Q: The target is a site-specific RNA endonuclease, with this sequence: METINVHVRRSKLRRFFETEMRKTNAQIKEKCLNDGYGEYIFIRFSPHMIDRLTDRHIDEHKTMELFNKIETRLPEIFDFLKMEDRPNRLEITDGNMWIGMTVDLIEEGKPYHGLCCRMIIENPKRLAGKMSAVVLKVDQ

The starting design is a 66-residue minibinder: QSFDDPEKAFKVFAKLFKDENPGISDEEAVQRAKDYAKERGLDIEDAIAYFDFMYYAKYGVEPFDQ

Predicted structure:
């Protein structure tokens, strides 16, 4: 009954996302390079994301389905990364799930842009905020 | 800590609204944060998650546990 606690669930979710995000990042990298960008995107996640899934009982598989659709919007993501006066927030949504990412500081000599997922919300009634962010909608 | 007390959390997040409108009072900034979340269909927990993300993105530091 109460032999599984929140720490065990958080550890299981962390391992799940570490494994699955490695696969997603490999797919994104391949597509970035195949599409001729000469650089790629690398997604990581914060402990806040894991806490969010744990506390709100958000389905980790549905979450990864949304991450796996990021590669469908690479032109828009690179446009965002190259914006003059770029906001530091990028959101991806399918209308029900919302992931929010900040842009890591660019390190010279690195052929990639780091995006750290710090927000996840499952809310089909959520409206995009008006404060500075780029919001990209993906198909279900 | 602050996630356990929504009123304290919204006082921290009010900075986002105060910085966009420096002439408003702290109390008005808190009310604007609450109104913003309500207009967006966010319950309290979603609002805290969203504002935590906005805060970090804007200020480069965590809003809590500093």

A: Every structure and binding verdict here is computed rather than measured in an experiment.

Q: What does the edit A49V do?

A: The binder's Ala49, in helix 3, rests against the target's Arg52. With valine, the design is a better predicted binder. Val49 reaches the target's Arg56, Met119 and Ile121, and its branched side chain probably fills a greasy patch better. The binder's Arg40 and Glu45 give up some contacts, but A49V joins the parent sequence, the running best on which each step builds.

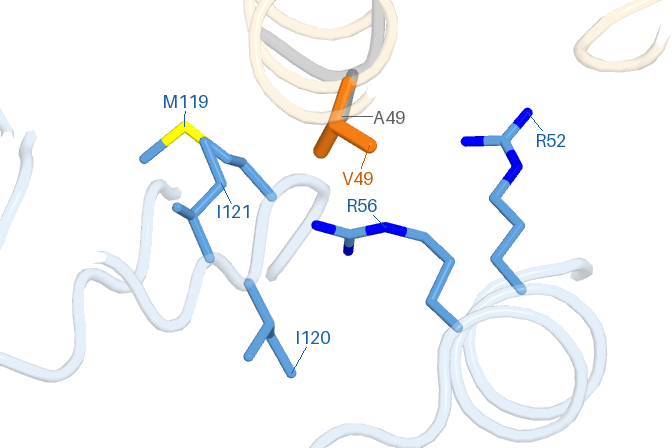
A49V is shown with the old side chain gray, the new one orange, and target residues including Arg56, Met119 and Ile121 blue. Only one of the repeated predictions is pictured each time, with dashes for its possible hydrogen bonds; some don't hold up in repeat predictions, and the text doesn't count them.

Q: What about F53I with Y56T?

A: In helix 3, the binder's Phe53 lies across the target's strands at Arg89, Glu91, Gly100, Met101, Thr102 and Met119, while its Tyr56 hydrogen-bonds to target Arg118. The modelled interaction gets much weaker. No reliable pose emerges, perhaps because smaller side chains cannot cover what two rings did.

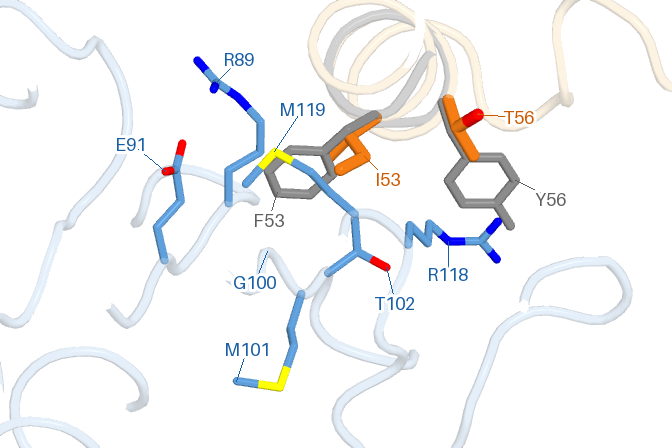
F53I and Y56T appear with target Arg89, Arg118 and Met119.

Q: And Y50F with A57L?

A: The binder's Tyr50 hydrogen-bonds to target Arg89 and touches Met119 and Arg126. Ala57, further along helix 3, sits against target Arg89 and makes a backbone hydrogen bond to Asn88. This variant is far less likely to bind, by the model, and its placement is uncertain. Leucine may be too bulky, though the pair does not isolate it.

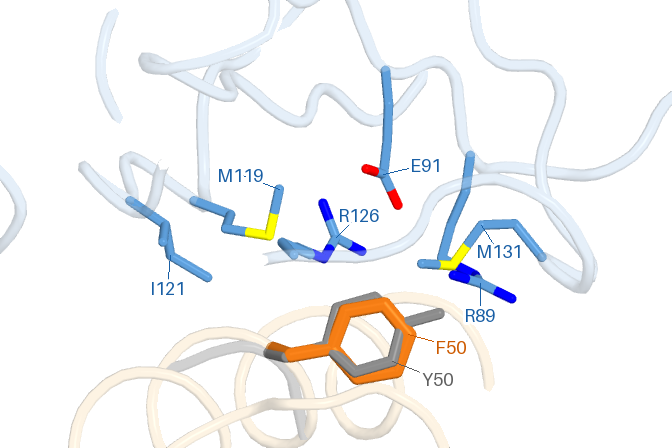
Y50F is drawn with target Arg89, Met119 and Arg126.

Q: How does Y50F fare with F53Y?

A: Both original rings touch target Arg89 and Met119. Predicted binding is about the same, so the parent sequence stays. Phe50 loses the hydrogen bond to target Arg89 while Tyr53 gains one to target Glu91, possibly an even trade. This points toward A57L as the trouble in the previous step.

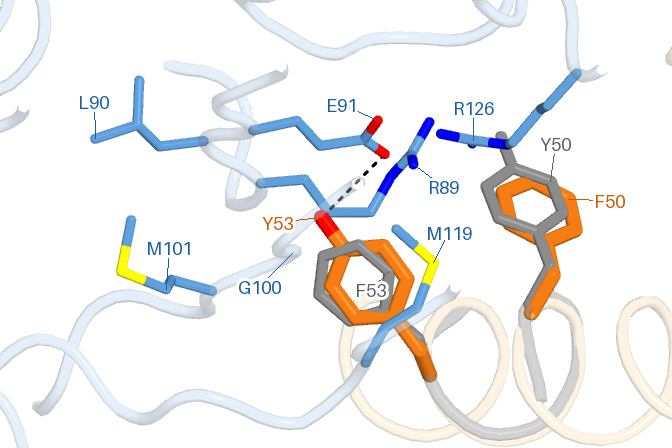
F53Y and Y50F are shown with target Arg89, Glu91 and Met119.

Q: What happens with F3Y and F53L?

A: The binder's Phe3, in a loop, has no steady target contact, whereas its Phe53 covers the target's strands. The result is a far poorer predicted binder with no dependable pose. Losing the ring at 53 is the likelier cause.

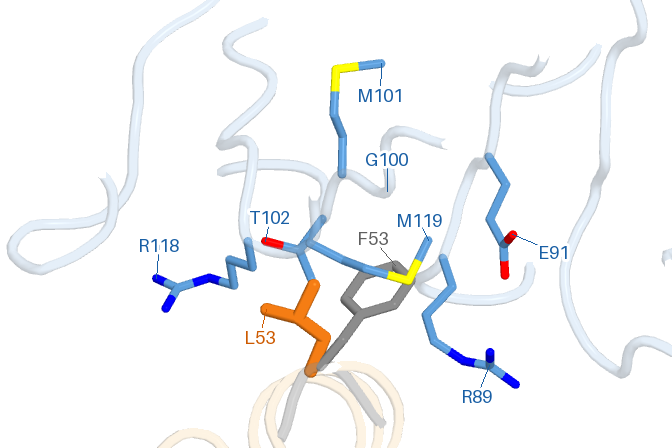
F53L appears with target Gly100, Met101 and Met119.

Q: What does D52Y do alone?

A: The binder's Asp52, in helix 3, forms a salt bridge with target Arg52. The modelled interaction becomes much weaker, and the binder cannot be placed with confidence. Lost charge pairing, added bulk or both could be responsible.

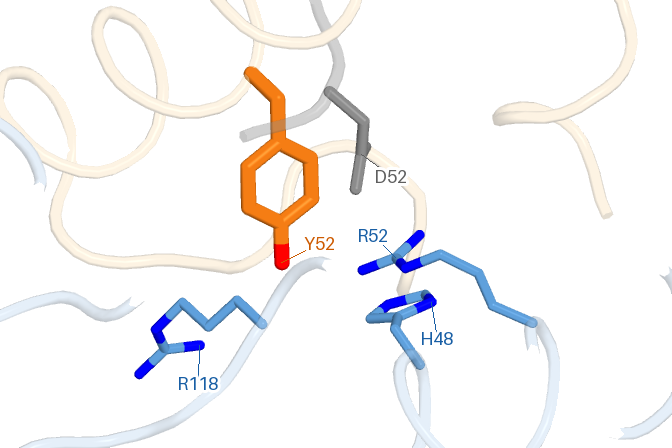
D52Y is drawn with target His48, Arg52 and Arg118.

Q: And L42Q with A57W?

A: The binder's loop residue Leu42 leans on target Arg126, and its Ala57 on target Arg89. By the model, binding is far less likely. No clear pose forms; tryptophan may crowd its site, and glutamine may give up a nonpolar contact.

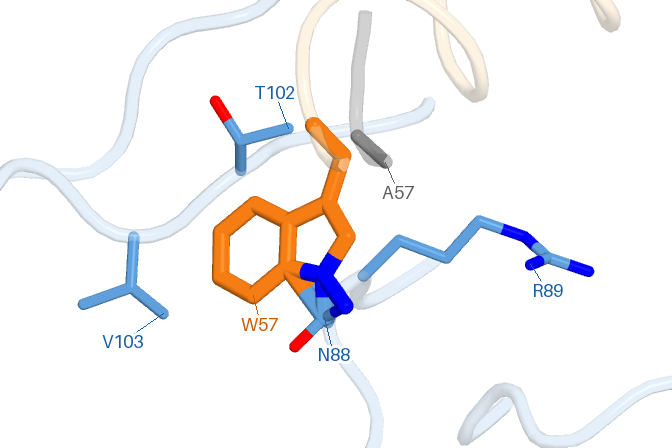
A57W is shown with target Asn88, Arg89 and Thr102.

Q: What comes of F3L?

A: The binder's Phe3 has no lasting partner on the target. The modelled interaction is essentially unchanged, and the edit is not kept. Leu3 only grazes target Arg52, suggesting a peripheral position.

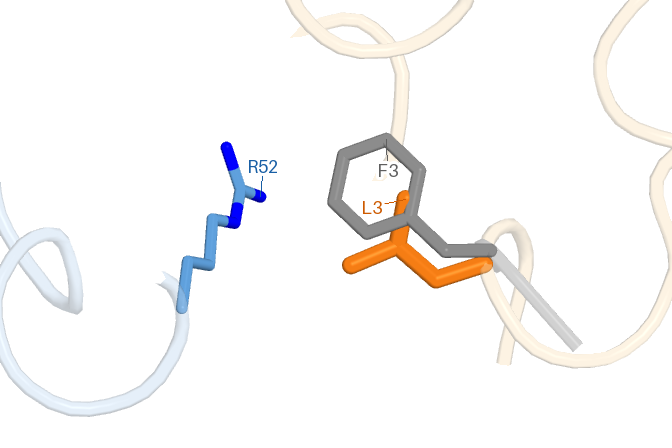
F3L appears with target Arg52.

Q: How about A57E?

A: The binder's Ala57 sits by target Asn88 and Arg89. Glutamate makes a much poorer predicted binder, without a trustworthy pose. An acid beside arginine looks attractive, but limited room may matter more than charge here.

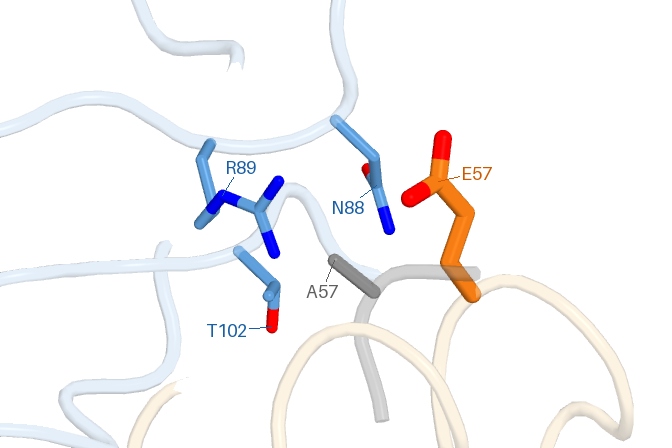
A57E is drawn with target Asn88, Arg89 and Thr102.

Q: What do R40E and M54D do together?

A: The binder's Arg40, in helix 2, shares a backbone hydrogen bond with target Leu127, and its Met54, in helix 3, touches target Arg89. The modelled interaction gets far weaker. Yet the backbone bond survives and Asp54 gains a salt bridge to Arg89, while binder Val49 loses touch with target Arg56. These contacts do not readily explain so large a drop.

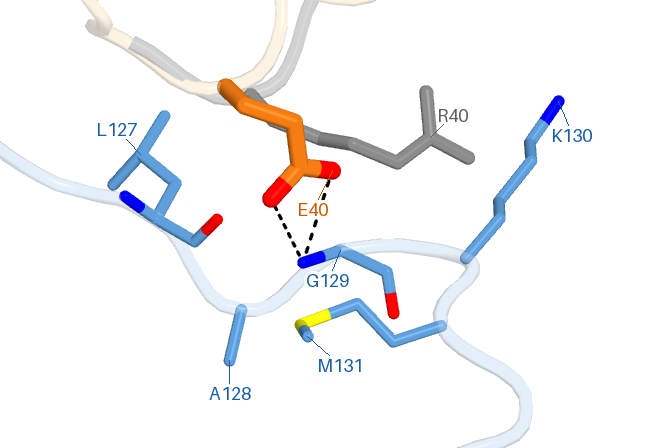
R40E is shown with target Leu127, Gly129 and Lys130.

Q: And L42Y with A57Y?

A: The binder's Leu42 and Ala57 contact target Arg126 and Arg89, respectively. With two tyrosines, the design is much less likely to bind, by the model. Its pose is unresolved, which again fits crowding at 57, though L42Y may contribute.

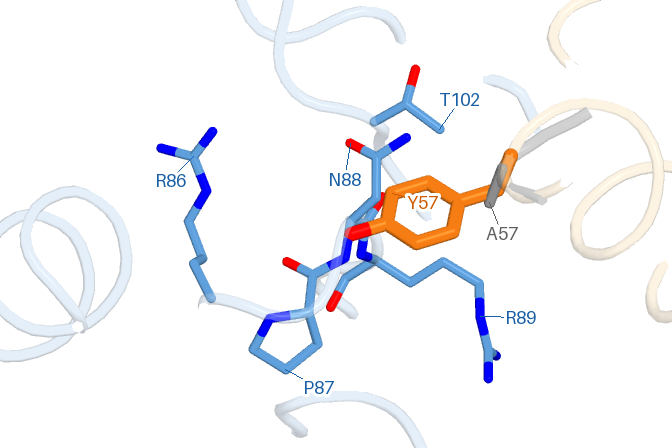
A57Y appears with target Pro87, Asn88 and Arg89.

Q: What about D46Q and E62Q?

A: Asp46, in the binder's helix 3, pairs with target Arg56, touches Ile121 and hydrogen-bonds to Asn123. The binder's loop residue Glu62 pairs with target Arg52 and Arg118. This is a far poorer predicted binder, with no settled placement. Neutral amides cannot keep those salt bridges, a plausible cause.

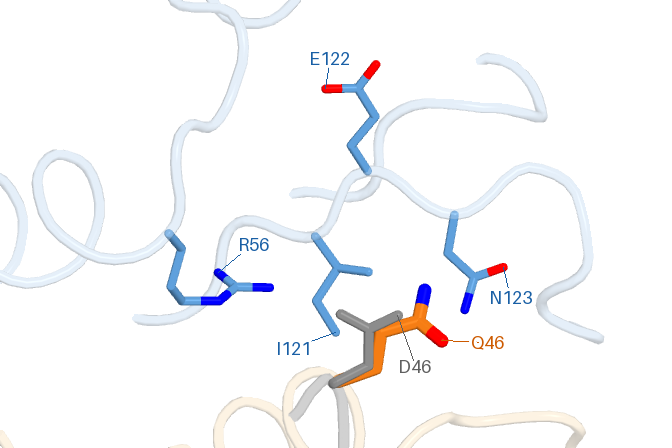
D46Q is drawn with target Arg56, Ile121 and Asn123.

Q: How does F53W with A57E fare?

A: The binder's Phe53 and Ala57 both lie against target Arg89. The modelled interaction weakens greatly, leaving no reliable pose. A57E does that alone, so this step says little about tryptophan.

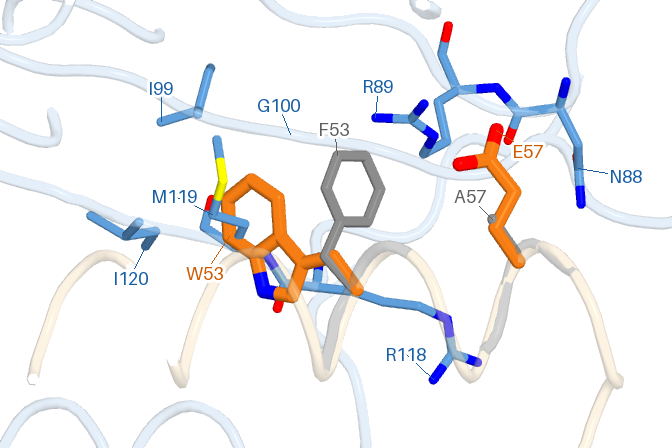
F53W and A57E are shown with target Asn88, Arg89 and Met119.

Q: And D46I with Y56Q?

A: The binder's Asp46 bridges to target Arg56, and its Tyr56 lies along target Arg118. Binding becomes far less likely, by the model, and the arrangement is uncertain. Isoleucine removes a charge and glutamine a ring; either loss could matter.

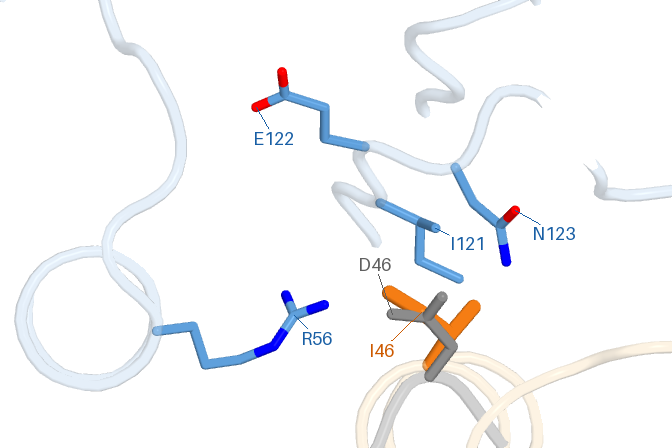
D46I appears with target Arg56, Ile121 and Asn123.

Q: What does Y50N do?

A: The binder's Tyr50 contacts target Arg89, Met119 and Arg126. Asparagine gives a much poorer predicted binder. The pose shifts, Asn50 touches target Met131, and despite new polar contacts elsewhere, binder residues 40 to 42 let go of target Asn123, Arg126 and Leu127. The ring probably helps seat the binder.

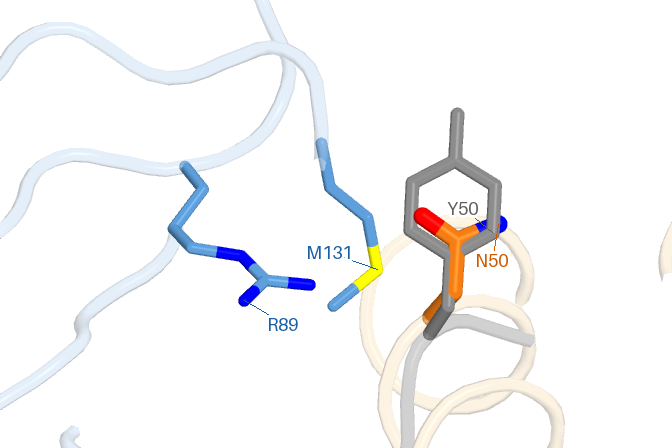
Y50N is drawn with target Arg89 and Met131.

Q: What about M54V with A57S?

A: The binder's Met54 and Ala57 both rest on target Arg89. The modelled interaction gets stronger, and both edits enter the parent sequence. Val54 also reaches target Met131, and Ser57 hydrogen-bonds to Arg89 as binder Tyr50 stops doing so. The binder's Tyr36 and Arg40 gain contacts with target Met131 and Leu127, respectively. Compact side chains may allow a closer fit, but neither edit can take sole credit.

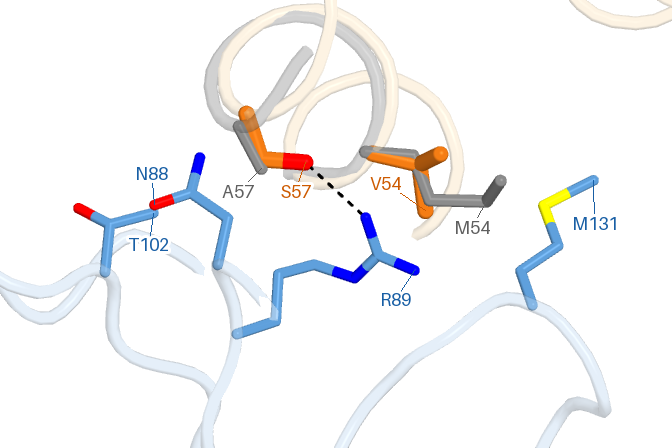
A57S and M54V are shown with target Asn88, Arg89 and Met131.

Q: And Y50L with E62Y?

A: The binder's Tyr50 now touches target Met119 and Arg126, and its Glu62 pairs with target Arg118. The variant is far less likely to bind, by the model, and lacks a convincing pose. Losing the ring, the salt bridge or both may explain it.

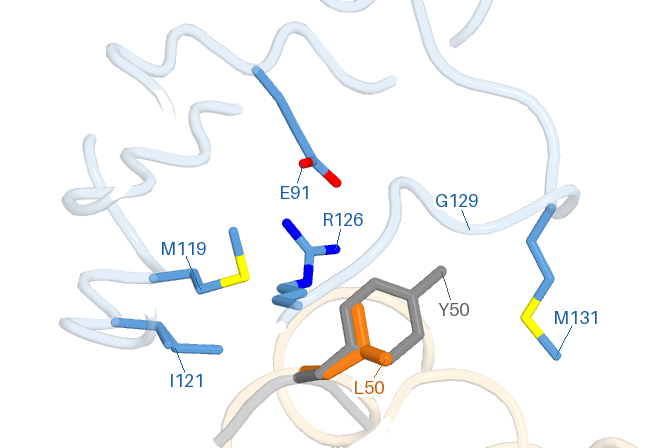
Y50L appears with target Met119, Arg126 and Met131.

Q: What do Y50F and F53Y do on this parent sequence?

A: The binder's Tyr50 lies on target Met119 and Arg126, and its Phe53 spans the target's strands. This time the pair makes a better predicted binder and is kept. Phe50 extends to target Met131 and Ser132, though binder Val54 leaves Met131, and Tyr53 hydrogen-bonds to the backbone of target Met101. With Tyr50's bond to target Arg89 already gone, dropping its hydroxyl may now cost little.

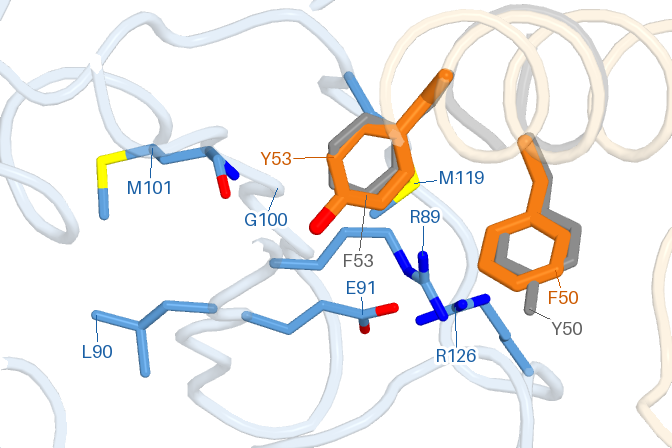
F53Y and Y50F are drawn with target Met101, Met119 and Arg126.

Q: How about F50E with S57E?

A: The binder's Phe50 touches target Met119, Arg126, Met131 and Ser132, and its Ser57 bonds to target Arg89. The modelled interaction gets much weaker, with no credible pose. A charge probably suits the methionines poorly, and glutamate at 57 is already disfavored alone in an earlier step.

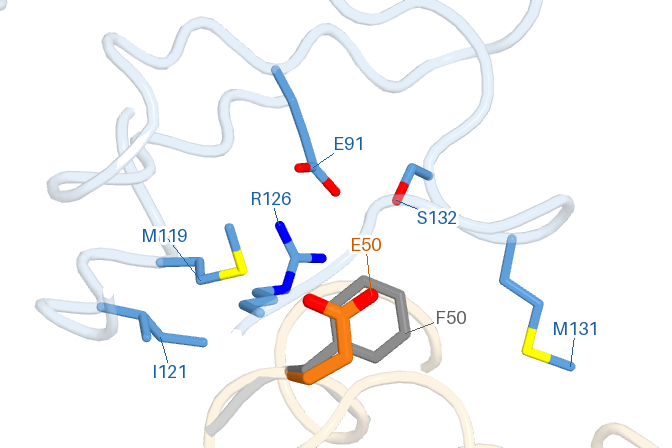
F50E is shown with target Met119, Arg126 and Met131.

Q: Which design comes out best overall?

A: The one carrying A49V, Y50F, F53Y, M54V and A57S, a far better predicted binder than the start: QSFDDPEKAFKVFAKLFKDENPGISDEEAVQRAKDYAKERGLDIEDAIVFFDYVYYSKYGVEPFDQ

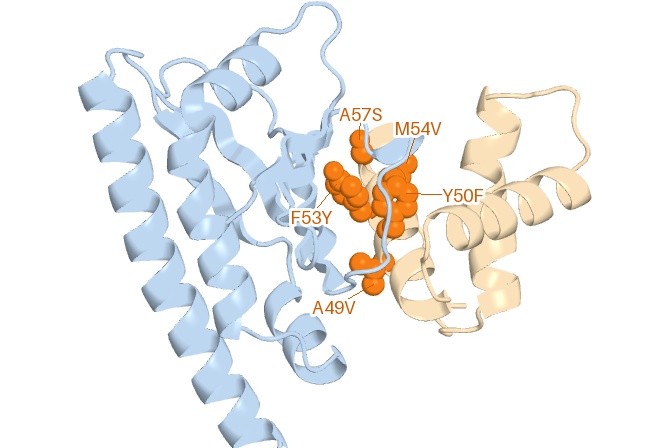
The whole final complex shows the target pale blue, the binder pale orange, and side chains that differ from the start as orange spheres.

Q: What does this target want from a binder?

A: The predictions favor a helix laid across the target's strands, with valine at binder position 49 and aromatic rings at 50 and 53, all meeting target Met119. Phe50 with Tyr53 is preferred once Val54 and a small, hydrogen-bonding Ser57 sit against target Arg89, so a neutral pair of edits can be worth retrying after its neighbors change.

Around that core, the predictions favor keeping acids at binder positions 46, 52 and 62 near the target's arginines, and Tyr56 against target Arg118. The binder's Tyr36 and residues 40 to 42 hold the target's stretch from Asn123 to Met131, with binder Leu16 and Phe17 also touching that methionine.

They disfavor designs that lose a ring at 50, 53 or 56, remove those acids, or put a long or bulky side chain at 57, though much of that evidence comes from paired edits. Nor do the target's arginines welcome acid everywhere: every variant that adds one is a far poorer predicted binder.